Client: What is the target, and which antibody is the starting point?

Consultant: It is a phage protein from Acetobacteraceae, and the sequence may be only one domain of it.
Target sequence: MSYRTDRRRRQINAKGRPMQLMRPDKSASVTVTAYAPPPQAITLEDGVSVAPFAAQIAATDTAAASYTPARGDWLMDNGRRYTVTDAVPVYDGPALSGWSLIAKGVNNDVTSGLG
The starting binder is an antibody Fv, a heavy-chain and a light-chain variable domain.
Starting sequences: VH: QVHLVQSGAEVKKPGASVKVSCKASGYPFTKSVIHWVRQAPGQRLEWMGWINADNGETRYSQKFQDRVTITRDTSASTAYMELSSLRSEDTAVYYCALIKKEGEIPTLEIWGQGTMVTVSS VL: DIVMTQSPDSLAVSLGERATINCKSSQNLLHEKLGFNLLAWYQQKPGQPPKLLFYWASFRASGVPDRFSGSGSGTDFTLTISSLQAEDVAVYYCHQRYSSPLTFGGGTKVEIK

Predicted starting complex, target first:
């Protein structure tokens, strides 16, 4: 395990909380420690305001369960269900260090603006 | 479908001004940020500024801020970019691009077809 | 101003082979509060406007084929085409949205060898 991978794991453990990552058909699940700051609107220099629910998890949690995060997975955070809209692997050189997940809440249709 | 349609090509003399329009359809105009980007022949893309279509707030590249004015007409779903005191170096294709103003994820980005502006003596 | 430096300027790749495009920024593009790198990748074909491929360095835009991938963080970013197709002949640009002015890289022209 590289120094950067070990540092990422320690940072997630220090600031993270337990969440369940699972298939929507419930065929597989894993409990992960995930760092997910509260989504707050951030106005960026390109004039766009974003408030993503984003979670950072260490590869060790998913690898220990032989679980590969995927688009469409459910992420359960303290009784709230989110649907993973993207799961992006994070590498430290050739080694998988972790995953960056973006997720959307069940009732989060207001961002479409069209109804 | 979201579309941006820009005004036609322009030929201008040095010292003149040009105003390019960008009409949006298929997405709520007031929920958009409209960016303006130009590309001189054989050169990289160059960001000029943006406008919040709802409230009219603008941000300009410092390079252009003395010469560029970006405006919009919400009733026409149209943004405008005016560049004054034209020089031959301003010869470029001028693009508008629409980005969703608010959301969890910045997922919508549509570009206009481009407007060629030629500045020649 | 954040300077965006792409390499190589041009790249000739045989059909079905890997194309690798690098982008380096003069400043860290990680927005610490958001937790993402504010870098985008575009594809531009002759006579056409740019087409968004990736936002936040590695997040795929709608309709972008799986053979494309974006990676990297901080100041070093990579766009990879795992198996080059004829329709992938284009100029590729990186673009930072971290700080005004929102600058682009110089481009990388990808051609079939």
């Amino acid at each position: 395990m590289s120094y950067r991978t070990d540092r990422r794991r320690r940072q997630i453990n220090a600031k993270g909380r337990p969440m369940q990552l699972m298939r929507p058909d419930k065929s597989a699940s894993v409990t992960v420690t995930a760092y997910a700051p509260p989504p707050q609107a951030i106005t960026l220099e390109d004039g766009v305001s974003v408030a993503p629910f984003a979670a950072q998890i260490a590869a060790t949690d998913t690898a220990a369960a032989s679980y590969t995060p995927a688009r469409g997975d459910w992420l359960m955070d303290n009784g709230r269900r989110y649907t993973v809209t993207d799961a992006v692997p994070v590498y430290d050189g050739p080694a998988l260090s972790g995953w960056s997940l973006i997720a959307k809440g069940v009732n989060n249709d207001v961002t479409s603006g069209l109804g | 479908q979201v579309h941006l349609v820009q005004s036609g090509a322009e030929v201008k003399k040095p010292g003149a001004s040009v105003k390019v329009s960008c009409k949006a359809s298929g997405y709520p105009f007031t929920k958009s940020v409209i960016h303006w980007v130009r590309q001189a022949p054989g050169q990289r893309l160059e960001w000029m500024g943006w406008i919040n279509a709802d409230n009219g707030e603008t941000r300009y590249s410092q390079k252009f801020q003395d010469r560029v004015t970006i405006t919009r007409d919400t009733s026409a779903s149209t943004a405008y970019m005016e560049l004054s005191s034209l020089r031959s170096e301003d010869t470029a294709v001028y693009y508008c691009a629409l980005i969703k103003k608010e959301g969890e994820i910045p997922t919508l980005e549509i570009w206009g077809q481009g407007t060629m502006v030629t500045v020649s003596s | 101003d954040i300077v965006m430096t792409q390499s190589p300027d041009s790249l000739a790749v045989s059909l079905g082979e890997r194309a690798t495009i690098n982008c380096k920024s003069s400043q860290n593009l990680l927005h610490e509060k958001l937790g993402f790198n504010l870098l985008a990748w575009y594809q531009q074909k002759p006579g056409q406007p740019p087409k968004l491929l990736f936002y936040w360095a590695s997040f795929r835009a709608s309709g972008v084929p799986d053979r494309f991938s974006g990676s990297g963080s901080g100041t070093d970013f990579t766009l990879t085409i795992s198996s080059l197709q004829a329709e992938d002949v284009a100029v590729y640009y990186c673009h930072q949205r971290y700080s005004s002015p929102l600058t682009f890289g110089g481009g990388t022209k990808v051609e079939i060898k």

Client: What does the site look like?

Consultant: Mostly strands, with a nonpolar patch at the target's Ile42, Leu44, Val48 and Val50. Beside it lie acidic Glu45 and Asp46, and further along sits basic Lys104. Light-chain Leu34 covers much of the patch, while heavy-chain His35 and Trp50 and light-chain Arg97 hold the acidic end. Residue numbers simply count along each chain shown. All the structures and binding effects discussed here are computed by a prediction model; none is a laboratory measurement.

Client: The first candidate pairs heavy-chain Gly103Ala with light-chain Phe36Met. How does it fare?

Consultant: It ranks about level with the parent, so the parent stays. Gly103 shares backbone hydrogen bonds with the target's Ser49 and Ala51, and Ala103 has no steady contact. Phe36 rests on Ile102, whereas Met36 rests on Thr85. The pose shifts, and light-chain Trp56 trades Val50 for Lys104. Perhaps the new contacts offset the lost ones.

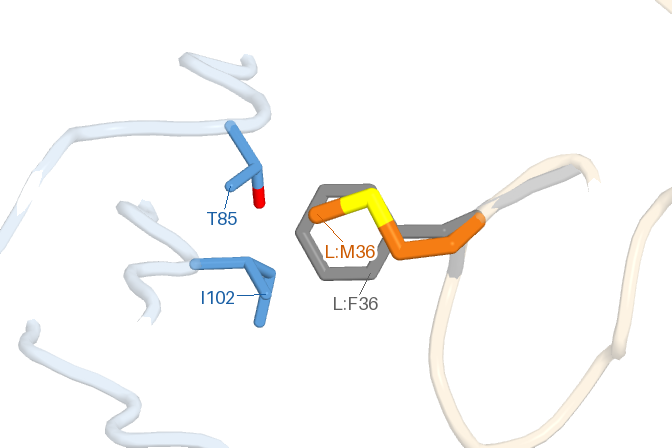
Light-chain Phe36Met near target Thr85 and Ile102, with the old side chain gray, the new one orange and target residues blue; the old binder is laid onto the new pose. In every panel, a dashed line is a polar contact in that particular model; the discussion ignores those that don't recur across predictions.

Client: Next, heavy-chain Lys100Met and Lys101Gly, in the same loop?

Consultant: Predicted binding is essentially unchanged, and the parent is kept. Lys100 only grazes the target's Val48, and Met100 holds nothing steadily. Lys101 has a backbone-to-backbone hydrogen bond with Ser49; Gly101 merely brushes Val48, Ser49 and Val50. Losing that one bond seems affordable here, possibly because the rest of the interface stays in place.

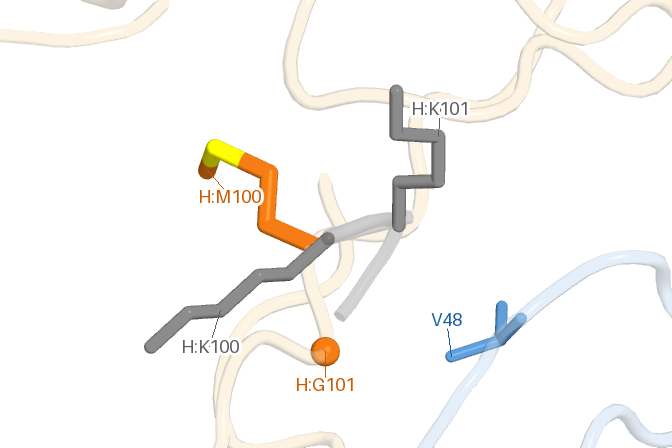
Heavy-chain Lys100Met and Lys101Gly near target Val48, with the old binder laid onto the new pose.

Client: What about three replacements together: heavy-chain His35Trp and Arg59Thr, with light-chain Leu34Met?

Consultant: No real difference by the score; the parent remains. Trp35 keeps both the packing on Asp46 and the hydrogen bond to its backbone. Thr59 gives up Arg59's salt bridge with Glu45. Met34 still covers Ile42, Leu44 and Val50 but leaves Pro52, and heavy-chain Pro106 loses Val50. Met is nonpolar like Leu, which probably helps it suit the patch.

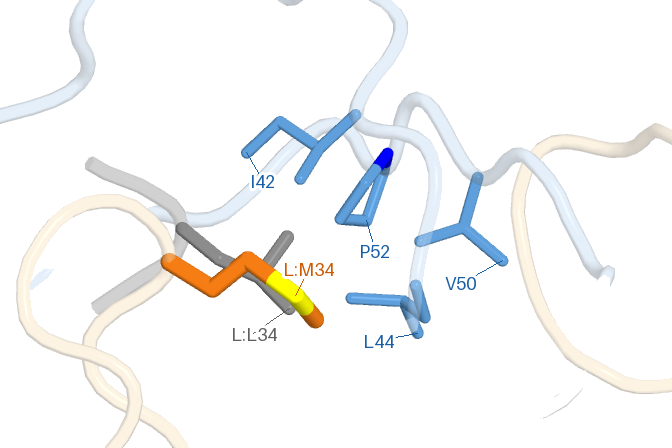
Light-chain Leu34Met near target Ile42, Leu44, Val50 and Pro52.

Client: Then light-chain His31Leu with Leu34Arg?

Consultant: This candidate is inferior by the score and is dropped. In the parent, His31 lightly touches Ile42 and Leu44, and Leu34 packs on those two plus Val50 and Pro52. The model cannot place the variant with confidence, so its new contacts are unknown. A charged Arg is likely a poor match for a nonpolar patch, though His31Leu changes at the same time and could share the blame.

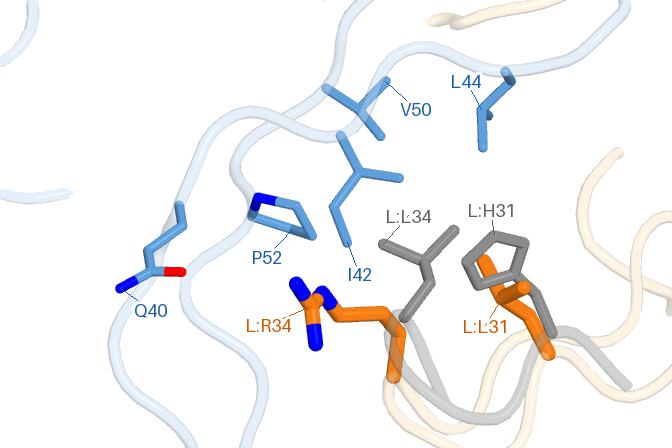
Light-chain His31Leu and Leu34Arg near target Gln40, Ile42, Leu44, Val50 and Pro52, with the variant laid onto the earlier design's pose.

Client: Heavy-chain Pro106Tyr, light-chain Phe59Tyr and light-chain Leu102His come together next. Any effect?

Consultant: Almost none: the candidate ranks alongside the parent, which is retained. Tyr106 loses Pro106's packing on Val50. Phe59 only grazes Asp86, while Tyr59 packs on Lys104 and hydrogen-bonds to it. His102 keeps Leu102's packing on Asp46 and adds a hydrogen bond to the backbone of Glu45. In the shifted pose, heavy-chain Ile105 gains Gly105, but light-chain Arg97 loses its salt bridge with Asp46 and Phe36 leaves Ile102. Gains and losses may roughly cancel.

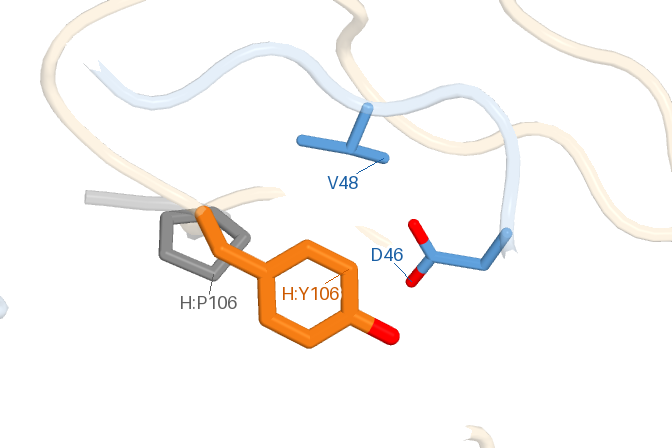
Heavy-chain Pro106Tyr near target Asp46 and Val48, with the old binder laid onto the new pose.

Client: And heavy-chain Lys101Ser with light-chain Ser58Leu?

Consultant: Again the two are level, and the parent stands. Ser101 keeps the bond with Ser49, which runs backbone to backbone and so presumably tolerates a different side chain. Ser58 has no steady contact, and Leu58 just brushes Val88. Heavy-chain Pro106 loses its packing on Val50.

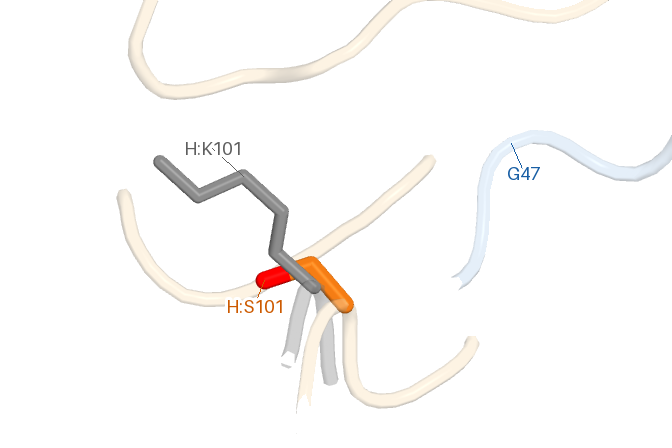
Heavy-chain Lys101Ser near target Gly47.

Client: How about heavy-chain Ile99Thr and Glu104Asp, plus light-chain Phe36Gln?

Consultant: The score hardly separates them, so the parent carries on. Ile99 packs on Val48, which Thr99 only grazes. Glu104 packs on Lys104 and Asn108 and hydrogen-bonds to Asn108; the shorter Asp104 packs on Val50 instead. Phe36 sits on Ile102, while Gln36 lightly touches Thr85. The pose shifts, and these thinner contacts don't explain why the ranking holds.

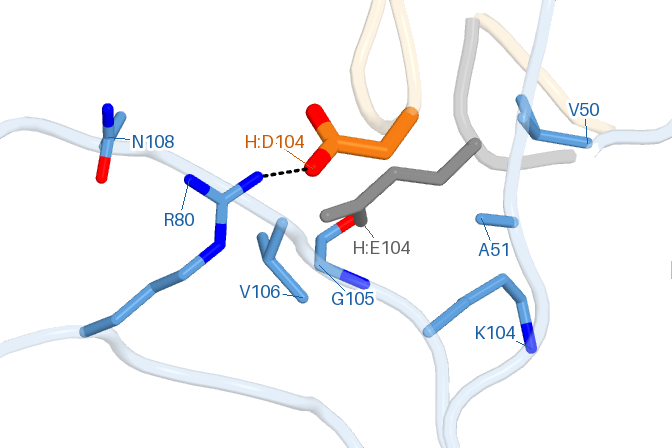
Heavy-chain Glu104Asp near target Val50, Ala51, Arg80, Lys104, Gly105, Val106 and Asn108.

Client: Heavy-chain Lys100Leu with light-chain Ser100Tyr?

Consultant: Far inferior by the score, so the parent stays. Both original residues are marginal: heavy-chain Lys100 grazes Val48, and light-chain Ser100 grazes Glu45. The variant has no trustworthy placement, so the contacts cannot explain the drop. Tyr is much bulkier than Ser and may crowd its surroundings, but the pair is not separated.

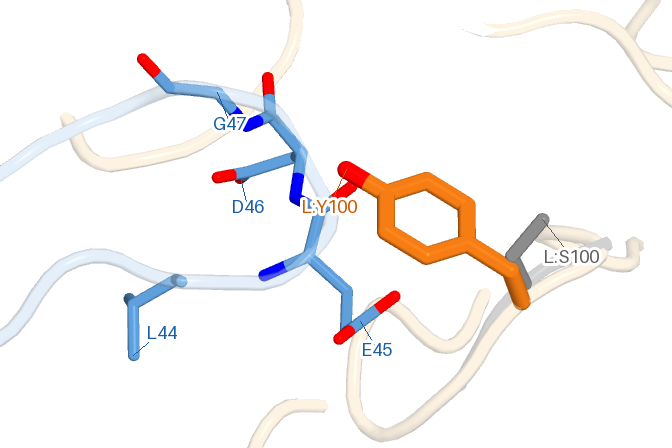
Light-chain Ser100Tyr near target Leu44, Glu45, Asp46 and Gly47, with the variant laid onto the earlier design's pose.

Client: Now heavy-chain Ile105Leu and light-chain Phe36Glu?

Consultant: Predicted binding is stronger, and this candidate becomes the parent. Phe36 packs on Ile102; Glu36 forms a salt bridge with the target's Lys104, a pairing of opposite charges that plausibly helps. Ile105 barely meets Thr85, while Leu105 packs on Lys104 and shares a backbone hydrogen bond with Gly105. Light-chain Trp56 also reaches Lys104 in the shifted pose. In exchange, heavy-chain Pro106 loses Val50, and light-chain Lys33 and Leu34 lose Ile42. Neither replacement can be credited alone.

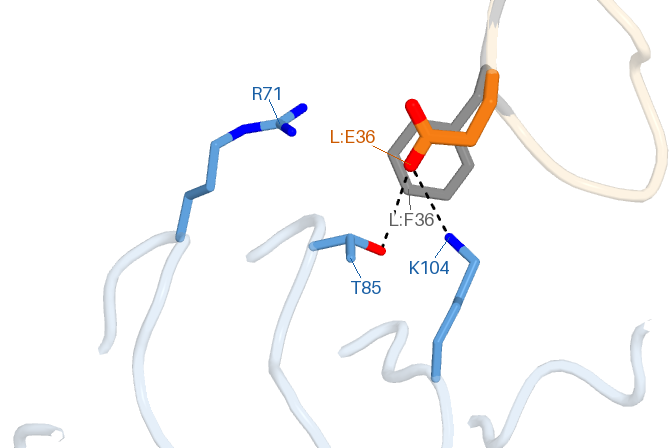
Light-chain Phe36Glu near target Arg71, Thr85 and Lys104, with the old binder laid onto the new pose.

Client: What if both are reversed, as heavy-chain Leu105Ile and light-chain Glu36Phe, with heavy-chain Lys100Pro added?

Consultant: The candidate ranks lower, and the new parent is kept. Ile105 and Phe36 have no steady target contact, so the salt bridge and the packing on Lys104 both go. Pro100 grazes Val48 just as Lys100 does. The pose moves: heavy-chain Ile99 gains Val48 and Gly103 a backbone bond with Ala51, while light-chain Phe59 leaves Thr85. Losing the charge pairing may matter, but Pro100 clouds the comparison.

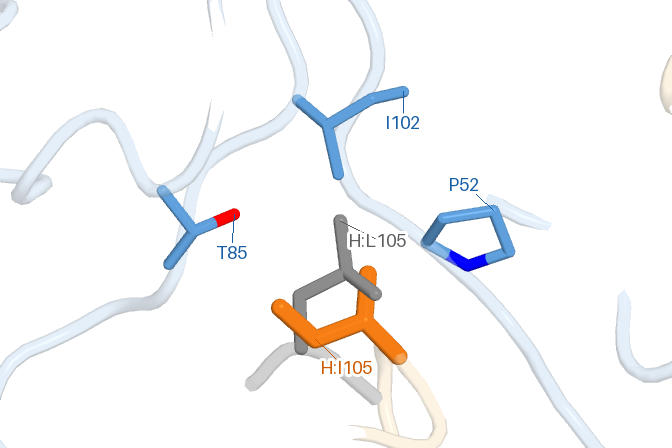
Heavy-chain Leu105Ile near target Pro52, Thr85 and Ile102, with the old binder laid onto the new pose.

Client: Three light-chain replacements follow: Phe59Leu, Ser99Glu and Leu102Phe. Better or worse?

Consultant: Superior by the score, so this is now the parent. Leu59 packs on Arg71 and Thr83 where Phe59 packs on Thr85. Phe102 keeps Leu102's packing on Glu45 and Asp46, and Glu99 only grazes Glu45, as Ser99 does. Elsewhere, heavy-chain Glu104 gains Arg81, light-chain Leu34 regains Ile42, and heavy-chain Gly103 swaps its backbone bond from Ser49 to Val106. Heavy-chain Lys101 loses its own bond with Ser49. The broader packing may help, but no single replacement is isolated.

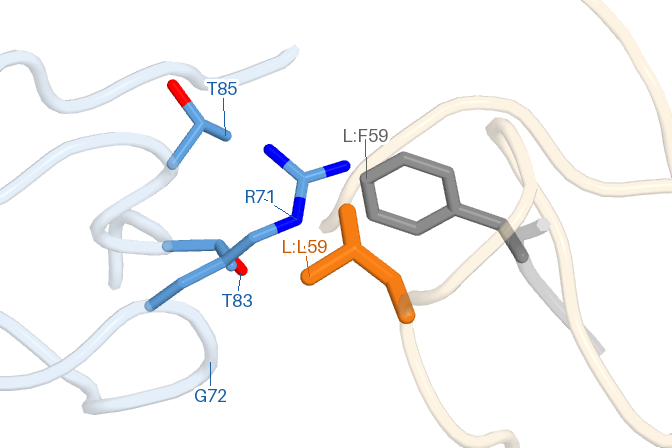
Light-chain Phe59Leu near target Arg71, Gly72, Thr83 and Thr85.

Client: Next, light-chain Leu34Val and Phe102His?

Consultant: Predicted binding is weaker, and the parent stays. Leu34 packs on Ile42, Leu44, Val50 and Lys104, and its backbone hydrogen-bonds to Lys104. Val34 keeps only a backbone bond, now to Thr85. His102 still packs on Glu45 and Asp46 and adds a bond to the backbone of Glu45. With the pose shift, heavy-chain Glu104 leaves Arg81 and Leu105 leaves Thr83, though bonds to Ser49 return. The smaller Val probably fills the patch less well.

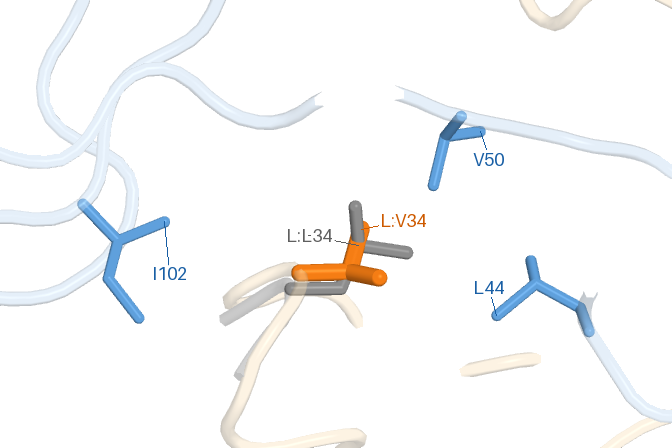
Light-chain Leu34Val near target Leu44, Val50 and Ile102, with the old binder laid onto the new pose.

Client: Heavy-chain Gly103Ser with Leu105Pro?

Consultant: It ranks higher and takes over as the parent, although both replaced residues lose contact. Ser103 only brushes Val106, without Gly103's backbone bond. Pro105 grazes Arg81, where Leu105 packs on Thr83, Lys104 and Gly105. Between them, however, Glu104 gains hydrogen bonds to Thr83 and to the backbone of Val106, which may compensate.

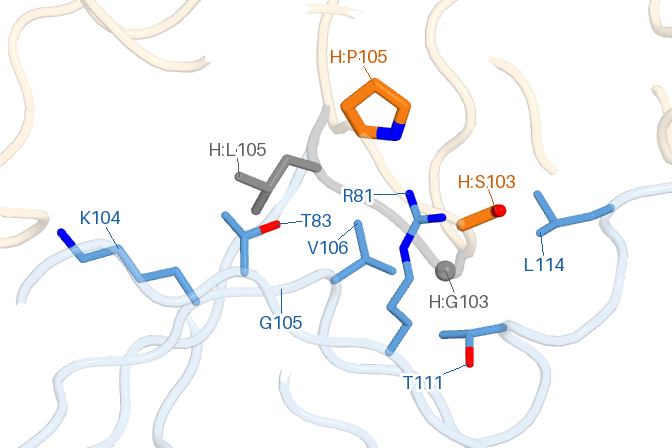
Heavy-chain Gly103Ser and Leu105Pro near target Arg81, Thr83, Lys104, Gly105, Val106, Thr111 and Leu114.

Client: And heavy-chain Pro28Tyr and Pro106Gly, with light-chain Phe102Ser?

Consultant: This one is far inferior by the score, and the parent is retained. Residue 28 has no steady contact before or after. Gly106 loses Pro106's packing on Val50 and Val106, and Ser102 loses Phe102's packing on Glu45 and Asp46. Heavy-chain Ile99 leaves Asp46, and Glu104 loses Arg81 and Thr83. Removing two packing side chains at once is a likely cause, but their shares are unknown.

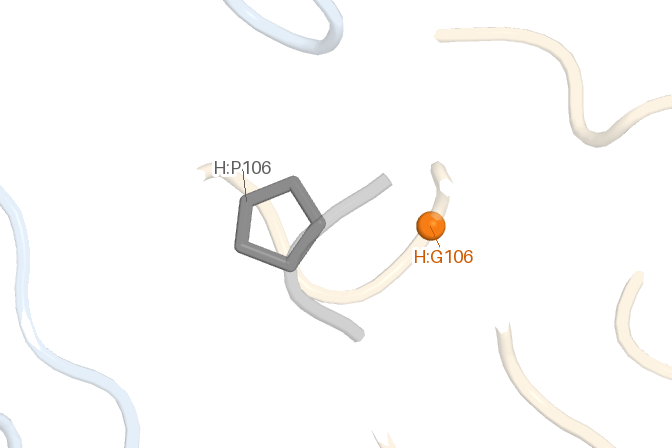
Heavy-chain Pro106Gly, with the old binder laid onto the new pose and no target residue close enough to be drawn.

Client: So which design finishes best?

Consultant: The parent carrying heavy-chain Gly103Ser and Leu105Pro with light-chain Phe36Glu, Phe59Leu, Ser99Glu and Leu102Phe. It ranks far higher than the start, with moderate confidence in its predicted interface.
Final sequences: VH: QVHLVQSGAEVKKPGASVKVSCKASGYPFTKSVIHWVRQAPGQRLEWMGWINADNGETRYSQKFQDRVTITRDTSASTAYMELSSLRSEDTAVYYCALIKKESEPPTLEIWGQGTMVTVSS VL: DIVMTQSPDSLAVSLGERATINCKSSQNLLHEKLGENLLAWYQQKPGQPPKLLFYWASLRASGVPDRFSGSGSGTDFTLTISSLQAEDVAVYYCHQRYESPFTFGGGTKVEIK

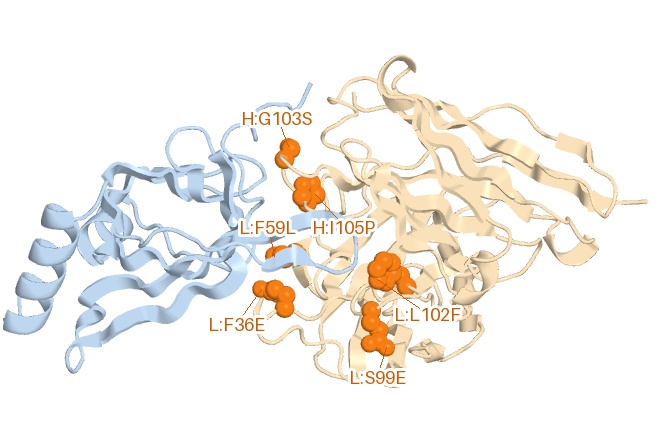
The whole final complex, with the target pale blue, the binder pale orange and the side chains that differ from the start as orange spheres.

Client: What does this target want from a binder?

Consultant: The predictions favor a nonpolar side chain at light-chain 34, over Ile42, Leu44 and Val50. Leu serves best, Met passes, and the candidates with Arg or Val rank lower, each alongside another replacement. At light-chain 36, Glu suits Lys104 and, in the final pose, Arg71; Met and Gln only match the original Phe.

At light-chain 102, packing on Glu45 and Asp46 looks worth keeping. Phe sits in the best design, His gives mixed results, and Ser appears in a far weaker candidate. Leu at light-chain 59 adds packing on Arg71 and Thr83.

On the heavy chain, His35 and Trp50 hold the acidic end by hydrogen bonds to the backbones of Asp46 and Glu45, though Trp35 also passes. Glu104 is worth keeping for Arg81, Thr83 and Val106, even if Asp is tolerated in the starting design. Pro106 packs on Val50 and Val106; Tyr there is neutral early on, while Gly coincides with a large loss.

The main things to avoid are charge over the nonpolar patch and stripping out several packing side chains together. Light-chain Ser100Tyr and heavy-chain Lys100Leu also call for caution, since their joint failure remains unexplained.